# Designing a nanobody against Roseburia GlpE

The nanobody covers a patch of the thiosulfate sulfurtransferase GlpE from Roseburia where a helix exposes a phenylalanine next to a proline-glycine loop, with valines and positively charged arginines nearby.

The target sequence is: MAFYTIYPRDIQNICFQKRVRVVDIREPQEYRKYHYPGAVNIPYSDEDSWCCRFSKYRPLLLYCEYGSTSLLAARKLGKEGYEVYTVIGGANAMQEQLRR

The starting nanobody is: QVQLVESGGGVVQPGRSLRLSCAASGFVDLINIMGWYRQAPGKQRELVASIWRRSGKTNYADSVKGRFTISRDNSKNTMYLQMNSLKPEDTAVYYCATLVVYGYDMDSYWGQGTQVTVSS

Computed backbone of the complex, before any changes:
Amino acid sequence: MAFYTIYPRDIQNICFQKRVRVVDIREPQEYRKYHYPGAVNIPYSDEDSWCCRFSKYRPLLLYCEYGSTSLLAARKLGKEGYEVYTVIGGANAMQEQLRR
Amino acid sequence: QVQLVESGGGVVQPGRSLRLSCAASGFVDLINIMGWYRQAPGKQRELVASIWRRSGKTNYADSVKGRFTISRDNSKNTMYLQMNSLKPEDTAVYYCATLVVYGYDMDSYWGQGTQVTVSS
Repeated sequence: MAFYTIYPRDIQNICFQKRVRVVDIREPQEYRKYHYPGAVNIPYSDEDSWCCRFSKYRPLLLYCEYGSTSLLAARKLGKEGYEVYTVIGGANAMQEQLRR
Repeated sequence: QVQLVESGGGVVQPGRSLRLSCAASGFVDLINIMGWYRQAPGKQRELVASIWRRSGKTNYADSVKGRFTISRDNSKNTMYLQMNSLKPEDTAVYYCATLVVYGYDMDSYWGQGTQVTVSS
């Protein structure tokens, strides 16, 4: 099992220490309002083809709006052999940290 | 590729100041986040300060808040760390680091480090 839950404050250090791909799994309209700098938008889908677009040789860092969807996605990808990080509280929590 | 060159380190007495510089070259338009990390002997590398390119949002380690200031000169592609009220516990090798975005991938680039020693 290769998925990890992290807090928004941990994202930057993960990105500096590992060659991660940051994936925003929300719908494009939410991505356009706000997204982590450099994140790619790949909206989550239950179809198997969704996960096949990711290389297993780079760790993935996923976030959704509030954290629940990305946790489910991270668990699925972890079972498929990916190294995956998922953000507790999602984009909502990430934006709250910026306001501090 | 991004190349980073640090300067400004040295030996100083407690309470004094130093200003570190980090000159970036290469594909600098792709830089997403810039920052300073430090590593003291026997300790893990830790974040000191960072600045987001687009928003300018800064972040500081609790141990340096109010004493250190990160800034950037966009015209020179240079980042600075102003270190005031230096303490012996600030002794470390300081590394300039950047997060660079290539399409959908993020990579980090690091300088070679500059020594800061605070001692009487």

Numbering is sequential along each chain, not by an antibody scheme. At the start, the binder's CDR3 reaches from the target's helical F16 to its P37-G38 loop and its arginines R19, R21 and R58, while CDR1, CDR2 and the framework add further contacts. All structures here are predictions, and every change in binding is a computer model's judgment of them, not a measurement. Each design mutates the working design, meaning the best binder so far, and is compared with it.

1. The binder's Y104, in CDR3, rests against target V40. What does Y104H do? Result: Predicted binding is much stronger, and H104 enters the working design. The histidine still touches V40. Binder Y37 gains target Q17 and binder V101 shifts from target G38 to P37, while binder N32 loses its hydrogen bond to P37 and binder W52 leaves target L98. A smaller ring may let CDR3 settle better, though these exchanges do not clearly explain so large a gain.

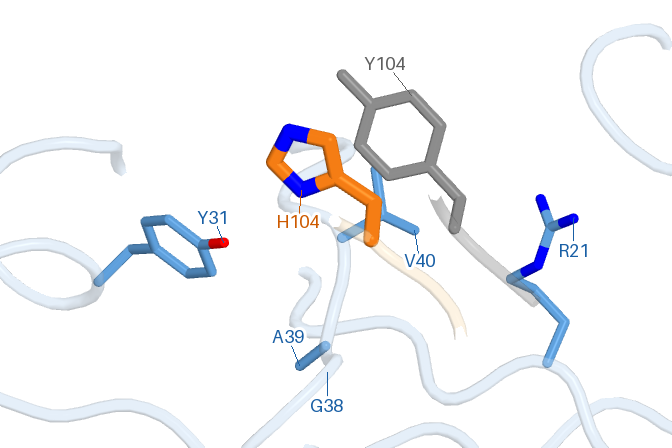
Y104H is shown with the old side chain in gray, the new one in orange, and target R21, Y31, G38, A39 and V40 in blue. Each close-up shows one of several predicted models, with close polar atoms joined by dashes; the text follows the consensus of the predictions, so the two can differ.

2. In CDR3, M106 lies among target C15, V22, Y36 and G38. How does M106D fare there? Result: It is predicted to diminish binding sharply and is dropped. The model cannot place this binder reliably. A short, charged side chain would probably give up water on entering this largely nonpolar hollow and get little in return.

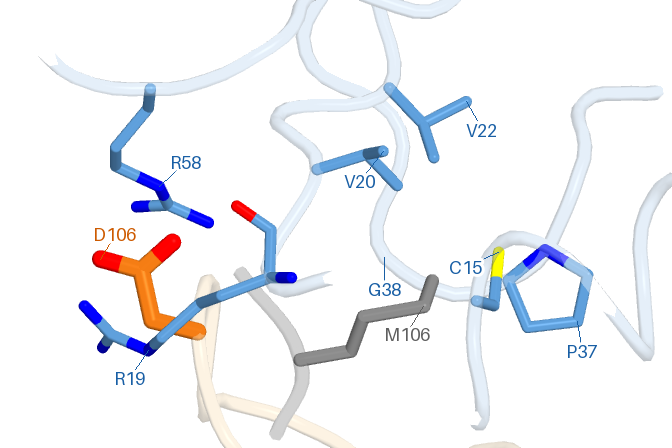
M106D is overlaid on the earlier design's pose, near target C15, V20, V22, P37 and G38.

3. The binder's M34, in CDR1, only grazes target F16. Its D105, in CDR3, forms salt bridges with target R19, R21 and R58 and a backbone hydrogen bond with G38. What follows from M34L with D105E? Result: Predicted binding is about the same, so neither is kept. L34 stays marginal to the interface, and E105 pairs with R19 and R58 but loses R21 and G38. Keeping the negative charge may be enough.

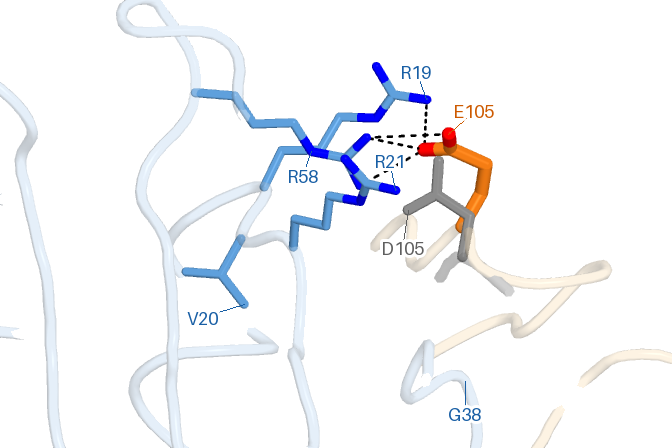
D105E is shown with target R19, R21, G38 and R58.

4. At the base of CDR3, A97 sits against target F16. What happens when A97F puts a ring there? Result: Predicted binding is far weaker, and alanine stays. No dependable bound structure emerges. The likely cause is crowding, since the new ring would compete for the space that the target's F16 occupies.

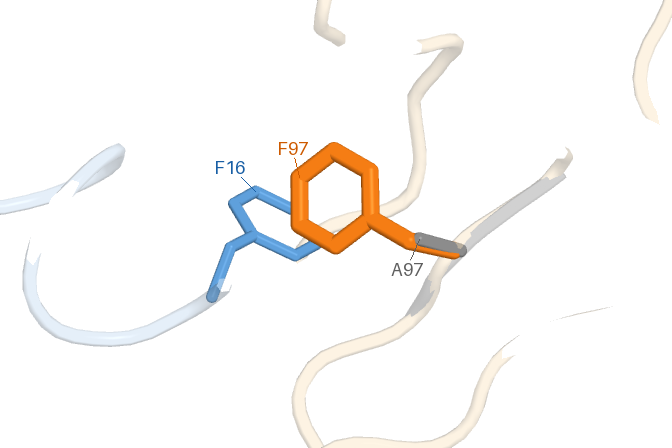
A97F is overlaid on the earlier design's pose beside target F16.

5. Binder M34 brushes target F16, and V100 in CDR3 has no lasting contact with the target. Do M34L and V100T change anything? Result: The pair is predicted to boost binding, and both join the working design. Neither residue gains a contact, but binder H104 now hydrogen-bonds to the backbone of target G38, while binder M106 loses target Y36. An indirect effect on loop shape is plausible, though neither mutation can be credited alone.

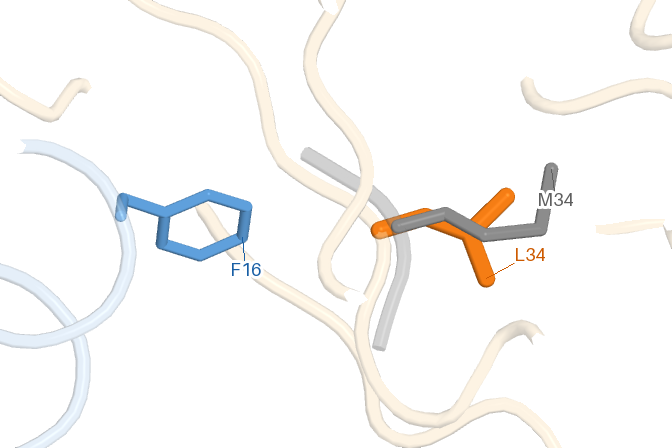
M34L is shown beside target F16.

6. G35 in CDR1 lies at the edge of target F16, and V101 in CDR3 leans on target P37. How do G35L and V101Y affect the complex? Result: They are predicted to diminish binding greatly and are discarded. The binder's position becomes uncertain. Both mutations add bulk close to the target, so either could obstruct the fit.

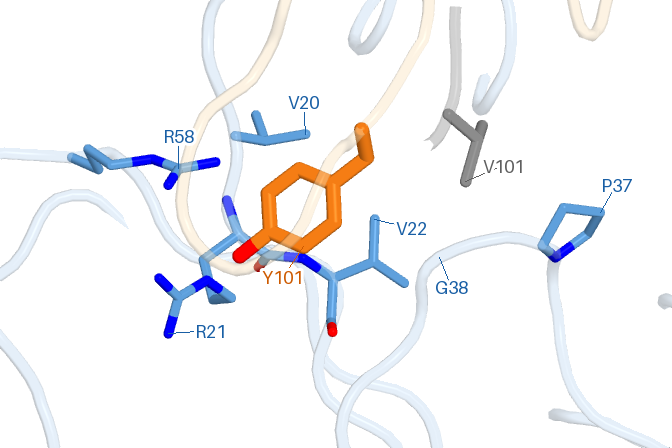
V101Y is overlaid on the earlier design's pose, near target R21, P37, G38 and R58.

7. In the current working design, D105 forms a salt bridge with target R58. What does D105E do by itself? Result: Predicted binding is essentially unchanged, and aspartate stays. The longer glutamate reaches target R19 and R21 as well as R58, while binder M106 loses target V22. These flexible arginines seem to accommodate either acid, and extra salt bridges in a model need not bring a benefit.

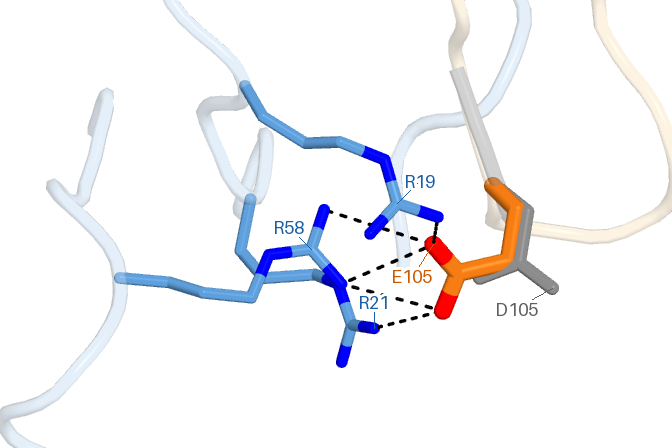
D105E is shown among target R19, R21 and R58.

8. Within CDR3, L99 touches target C15 and F16, and M106 touches target C15 and V22. What comes of L99V with M106Y? Result: Predicted binding is weaker, so the working design stands. V99 keeps the same partners. Y106 adds contacts with target V20, Y36 and G38 and hydrogen bonds with V20, P37 and R58, and its CDR3 neighbors gain contacts too. However, binder Y37 loses target Q17, and binder V101 loses P37. The tyrosine may displace other parts of the binder, or the shorter valine may cover F16 less snugly.

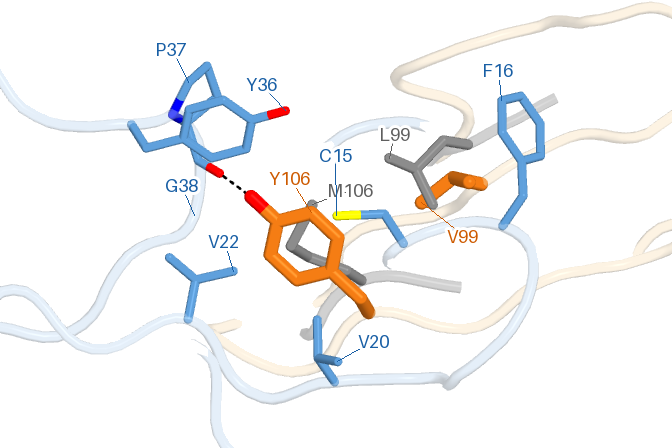
M106Y and L99V are shown with target C15, F16, V20, V22, Y36, P37 and G38.

9. Binder V101 meets target P37, while G103, also in CDR3, scarcely reaches target G38. What if both become leucine, through V101L and G103L? Result: The mutations are predicted to diminish binding substantially and are left behind. L101 touches both P37 and G38, and L103 remains barely in contact, so the contacts do not explain the loss. The loop may need glycine's flexibility or valine's compact shape.

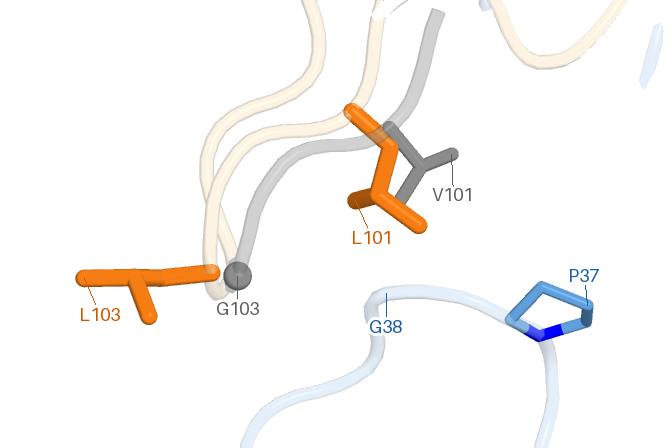
V101L and G103L are shown against target P37 and G38.

10. Binder L34 makes only glancing contact with target F16, and T58 in CDR2 has no consistent partner on the target. Do L34Y and T58A matter? Result: Predicted binding is stronger, and both are carried forward. Y34 still only skims F16, and A58 finds no steady partner. The contacts offer no explanation, although either mutation might alter how the nanobody supports its loops.

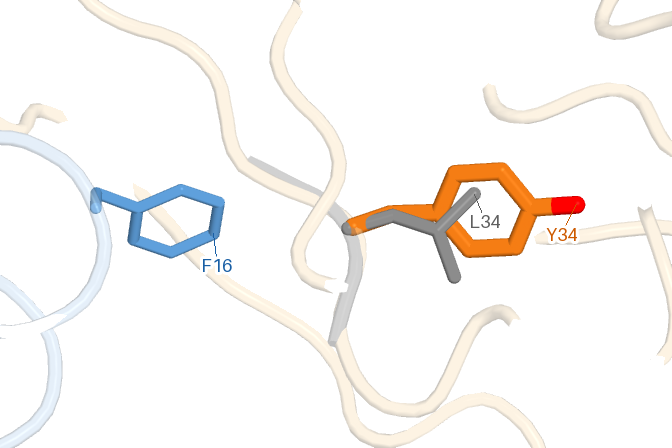
L34Y is shown beside target F16.

11. K57 in CDR2 lies against target L98, and binder G103 just brushes target G38. How do K57H and G103N perform? Result: Together they are predicted to diminish binding, and neither is retained. H57 keeps L98 and the backbone of N103 hydrogen-bonds to target R21, but binder Y37 loses target Q17. Replacing G103 may strain the loop, which would also fit design 9, but neither design isolates that change.

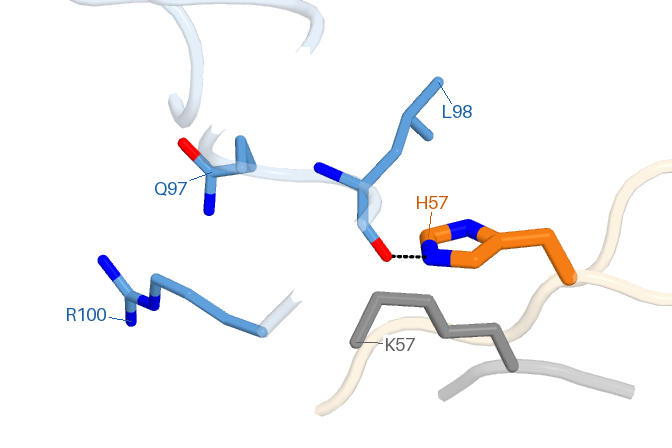
K57H is shown with target Q97, L98 and R100.

12. I33 in CDR1 contacts target Q12 and F16, while binder M106 contacts target C15 and V22. What is the effect of I33V with M106I? Result: Predicted binding is stronger, and the working design takes both. V33 keeps F16 but gives up Q12, and I106 adds target G38 to methionine's partners. Binder N59 gains a hydrogen bond to target Q97, and binder D105 a salt bridge to target R19. A compact, branched hydrocarbon may suit the nonpolar hollow, though the trim at position 33 could also be responsible.

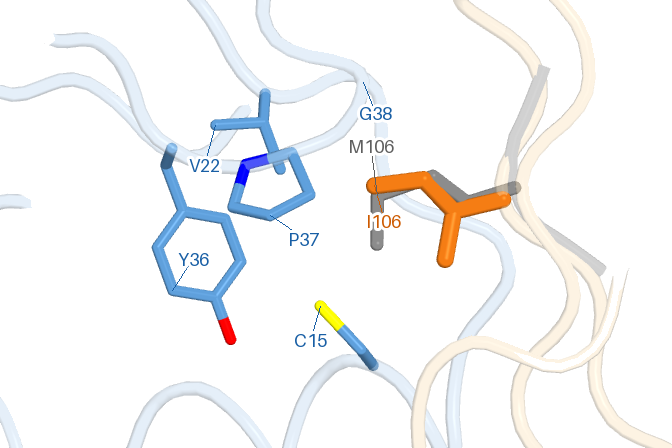
M106I is shown among target C15, V22, Y36, P37 and G38.

13. Binder K57 now lies along target L98 and R100 and hydrogen-bonds to the backbone of R100. What does K57N do? Result: Predicted binding hardly moves, and lysine stays. N57 merely grazes target E96. Binder W52 shifts from target L98 to Q97, and binder N59 loses its bond to Q97. Contacts at this end of the target chain may be worth little or be easily replaced.

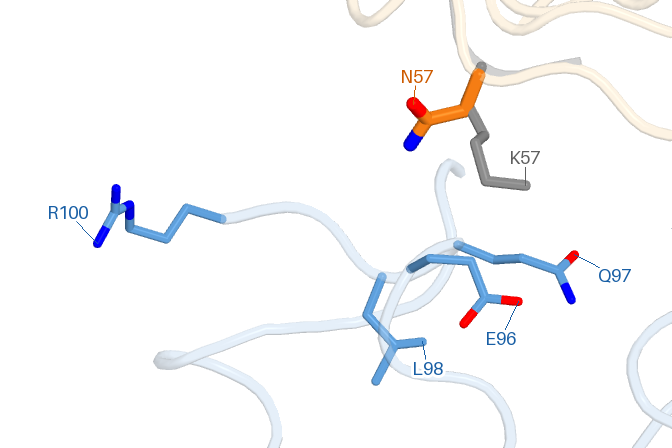
K57N is shown with target E96, Q97, L98 and R100.

14. Binder K57 holds target L98 and R100, and D107 in CDR3 forms a salt bridge with target R19. What if K57N and D107N remove both charges? Result: Predicted binding is again about level, and neither is adopted. N107 hydrogen-bonds to R19, the shifts of design 13 recur, and binder I106 loses target C15. Comparing the two designs suggests that a neutral polar group can stand in for the acid at 107.

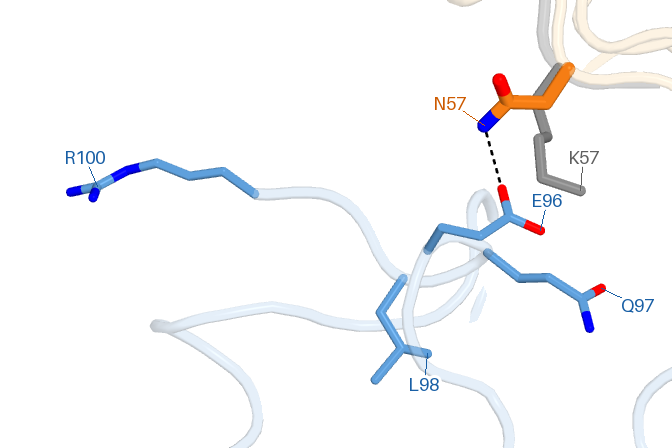
K57N is shown near target E96, Q97, L98 and R100.

15. N32 in CDR1 lightly touches target P37, and binder D105 pairs with target R19, R21 and R58. Where do N32T and D105E lead? Result: There is no appreciable change in predicted binding, and the working design stands. T32 has no stable contact, E105 keeps the same arginines, and binder H104 loses its hydrogen bond to target G38. Position 32 appears peripheral, and the acid's length again seems unimportant.

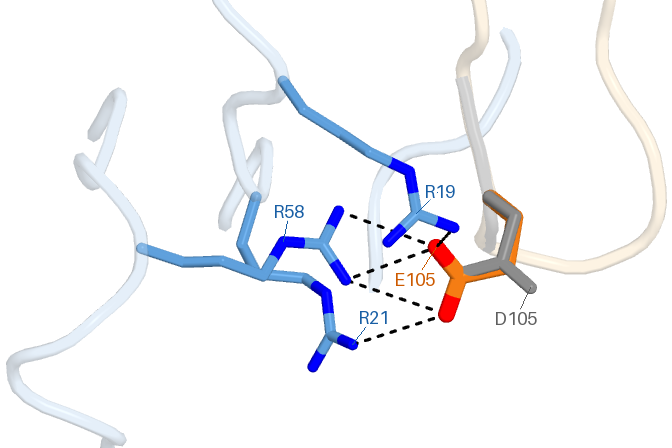
D105E is shown facing target R19, R21 and R58.

16. Binder H104 rests on target V40 and hydrogen-bonds to the backbone of G38 and A39, while binder I106 sits among target C15, V22 and G38. How does H104T with I106W fare? Result: Predicted binding is much weaker, and both are rejected. T104 keeps V40 but loses the hydrogen bonds. W106 trades G38 for target Y36 and P37, bonding to the proline's backbone. Binder N59, V101 and D105 lose target Q97, P37 and R21, respectively. Threonine may be too short to reach the target backbone, and tryptophan may crowd the hollow, as suspected of tyrosine in design 8.

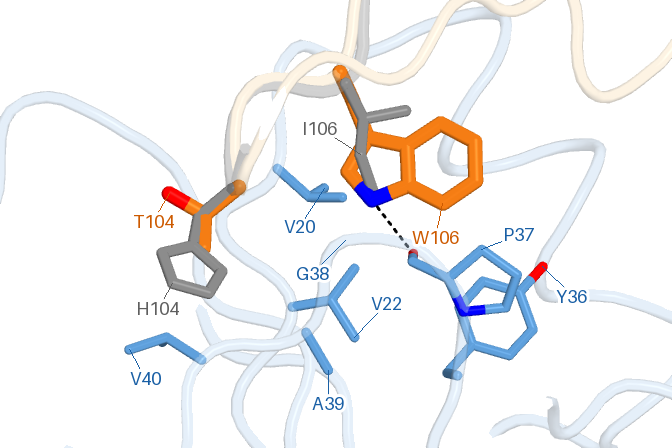
I106W and H104T are shown with target V22, Y36, P37, G38, A39 and V40.

17. Binder L99 covers target C15 and F16, and S108, late in CDR3, touches F16 and hydrogen-bonds to its backbone. What do L99G and S108T bring? Result: They are predicted to diminish binding severely and are not kept. The model finds no trustworthy arrangement of the pair of proteins. Removing leucine probably strips nonpolar cover from F16, though threonine's added methyl could also interfere.

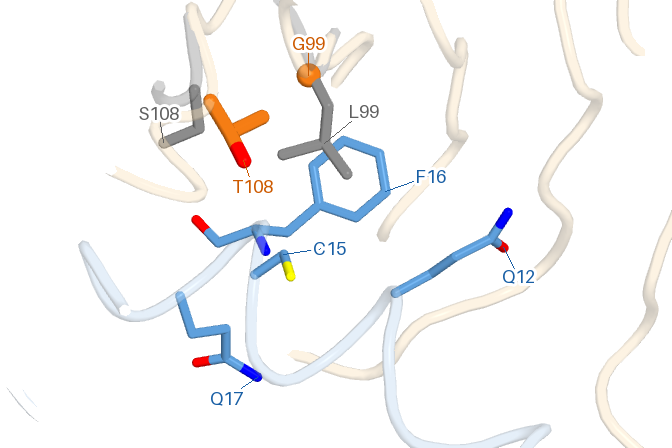
S108T and L99G are overlaid on the earlier design's pose, near target Q12, C15, F16 and Q17.

18. Binder G35 is just within reach of target F16, and binder L99 presses on target C15 and F16. What happens with G35E and L99Y? Result: Predicted binding is far weaker, leaving the working design as it is. The bound structure is too uncertain to read contacts from. A buried charge, an oversized ring or both may disrupt the space around F16.

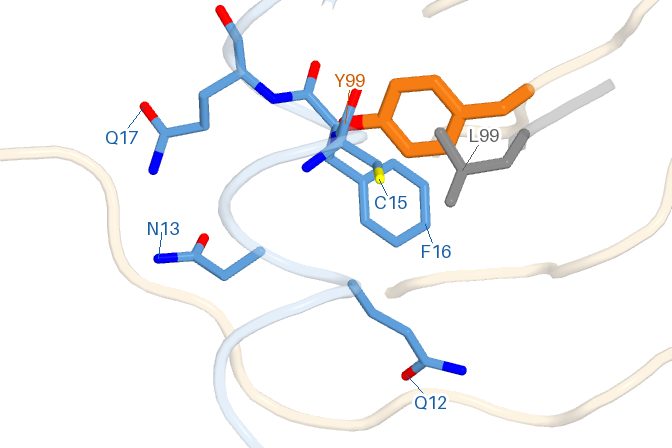
L99Y is overlaid on the earlier design's pose, near target Q12, N13, C15, F16 and Q17.

19. Binder K57 contacts target L98 and R100, and binder D105 bridges to target R19, R21 and R58. What does K57G do alongside D105E? Result: Predicted binding stays about the same, and neither is taken up. G57 has no steady contact, and E105 keeps R19 and R58. Binder W52 moves from target L98 to Q97, while binder N59 and H104 lose their bonds to target Q97 and G38, respectively. As in design 13, the lysine side chain looks dispensable.

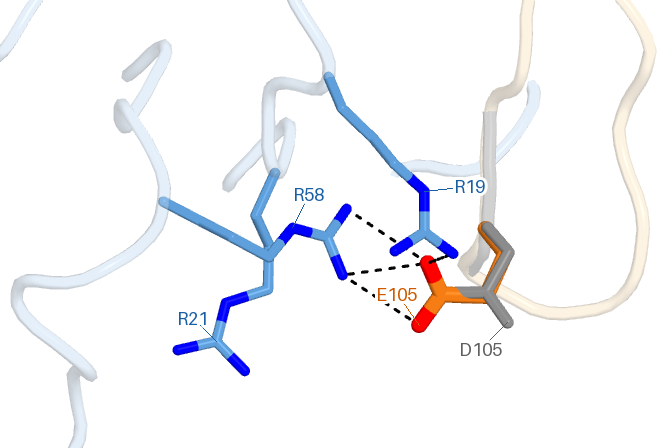
D105E is shown next to target R19, R21 and R58.

The best overall is design 12, which carries I33V, M34Y (by way of leucine), T58A, V100T, Y104H and M106I. Its predicted binding is much stronger than that of the starting nanobody, and its interface is modelled with confidence.

Its sequence is: QVQLVESGGGVVQPGRSLRLSCAASGFVDLINVYGWYRQAPGKQRELVASIWRRSGKANYADSVKGRFTISRDNSKNTMYLQMNSLKPEDTAVYYCATLTVYGHDIDSYWGQGTQVTVSS

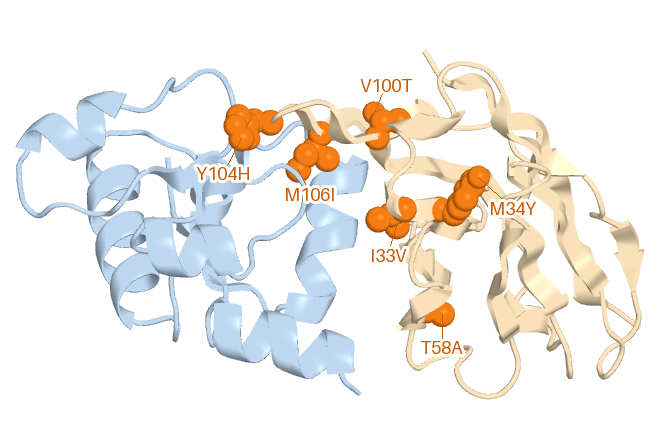
The whole complex is shown with the target in pale blue, the binder in pale orange, and side chains that differ from the start as orange spheres.

Above all, the predictions favor a close-fitting pocket for the target's F16, formed by binder V33, Y37, A97, L99, S108 and W110. Position 97 does far better as alanine than as phenylalanine. Glycine at 35 and leucine at 99 also look worth keeping, since every design that replaces either fares worse, although each carries a second mutation.

Along the target's P37-to-V40 stretch, the predictions favor histidine at binder position 104, the only gain traced to a single mutation. In the best design it touches target V40 and hydrogen-bonds to the neighboring backbone. Binder position 106 suits a medium-sized nonpolar side chain, isoleucine or methionine, against target C15 and V22, and paired mutations suggest leaving binder V101 and G103 alone.

The edges are more forgiving. Facing the target's arginines, binder position 105 accepts either acid and 107 accepts aspartate or asparagine, while 57 can do without its lysine. The changes to avoid, by these predictions, are added bulk or lost cover in the F16 pocket, an acid at 106 and probably a large ring there, even when it appears to make more contacts.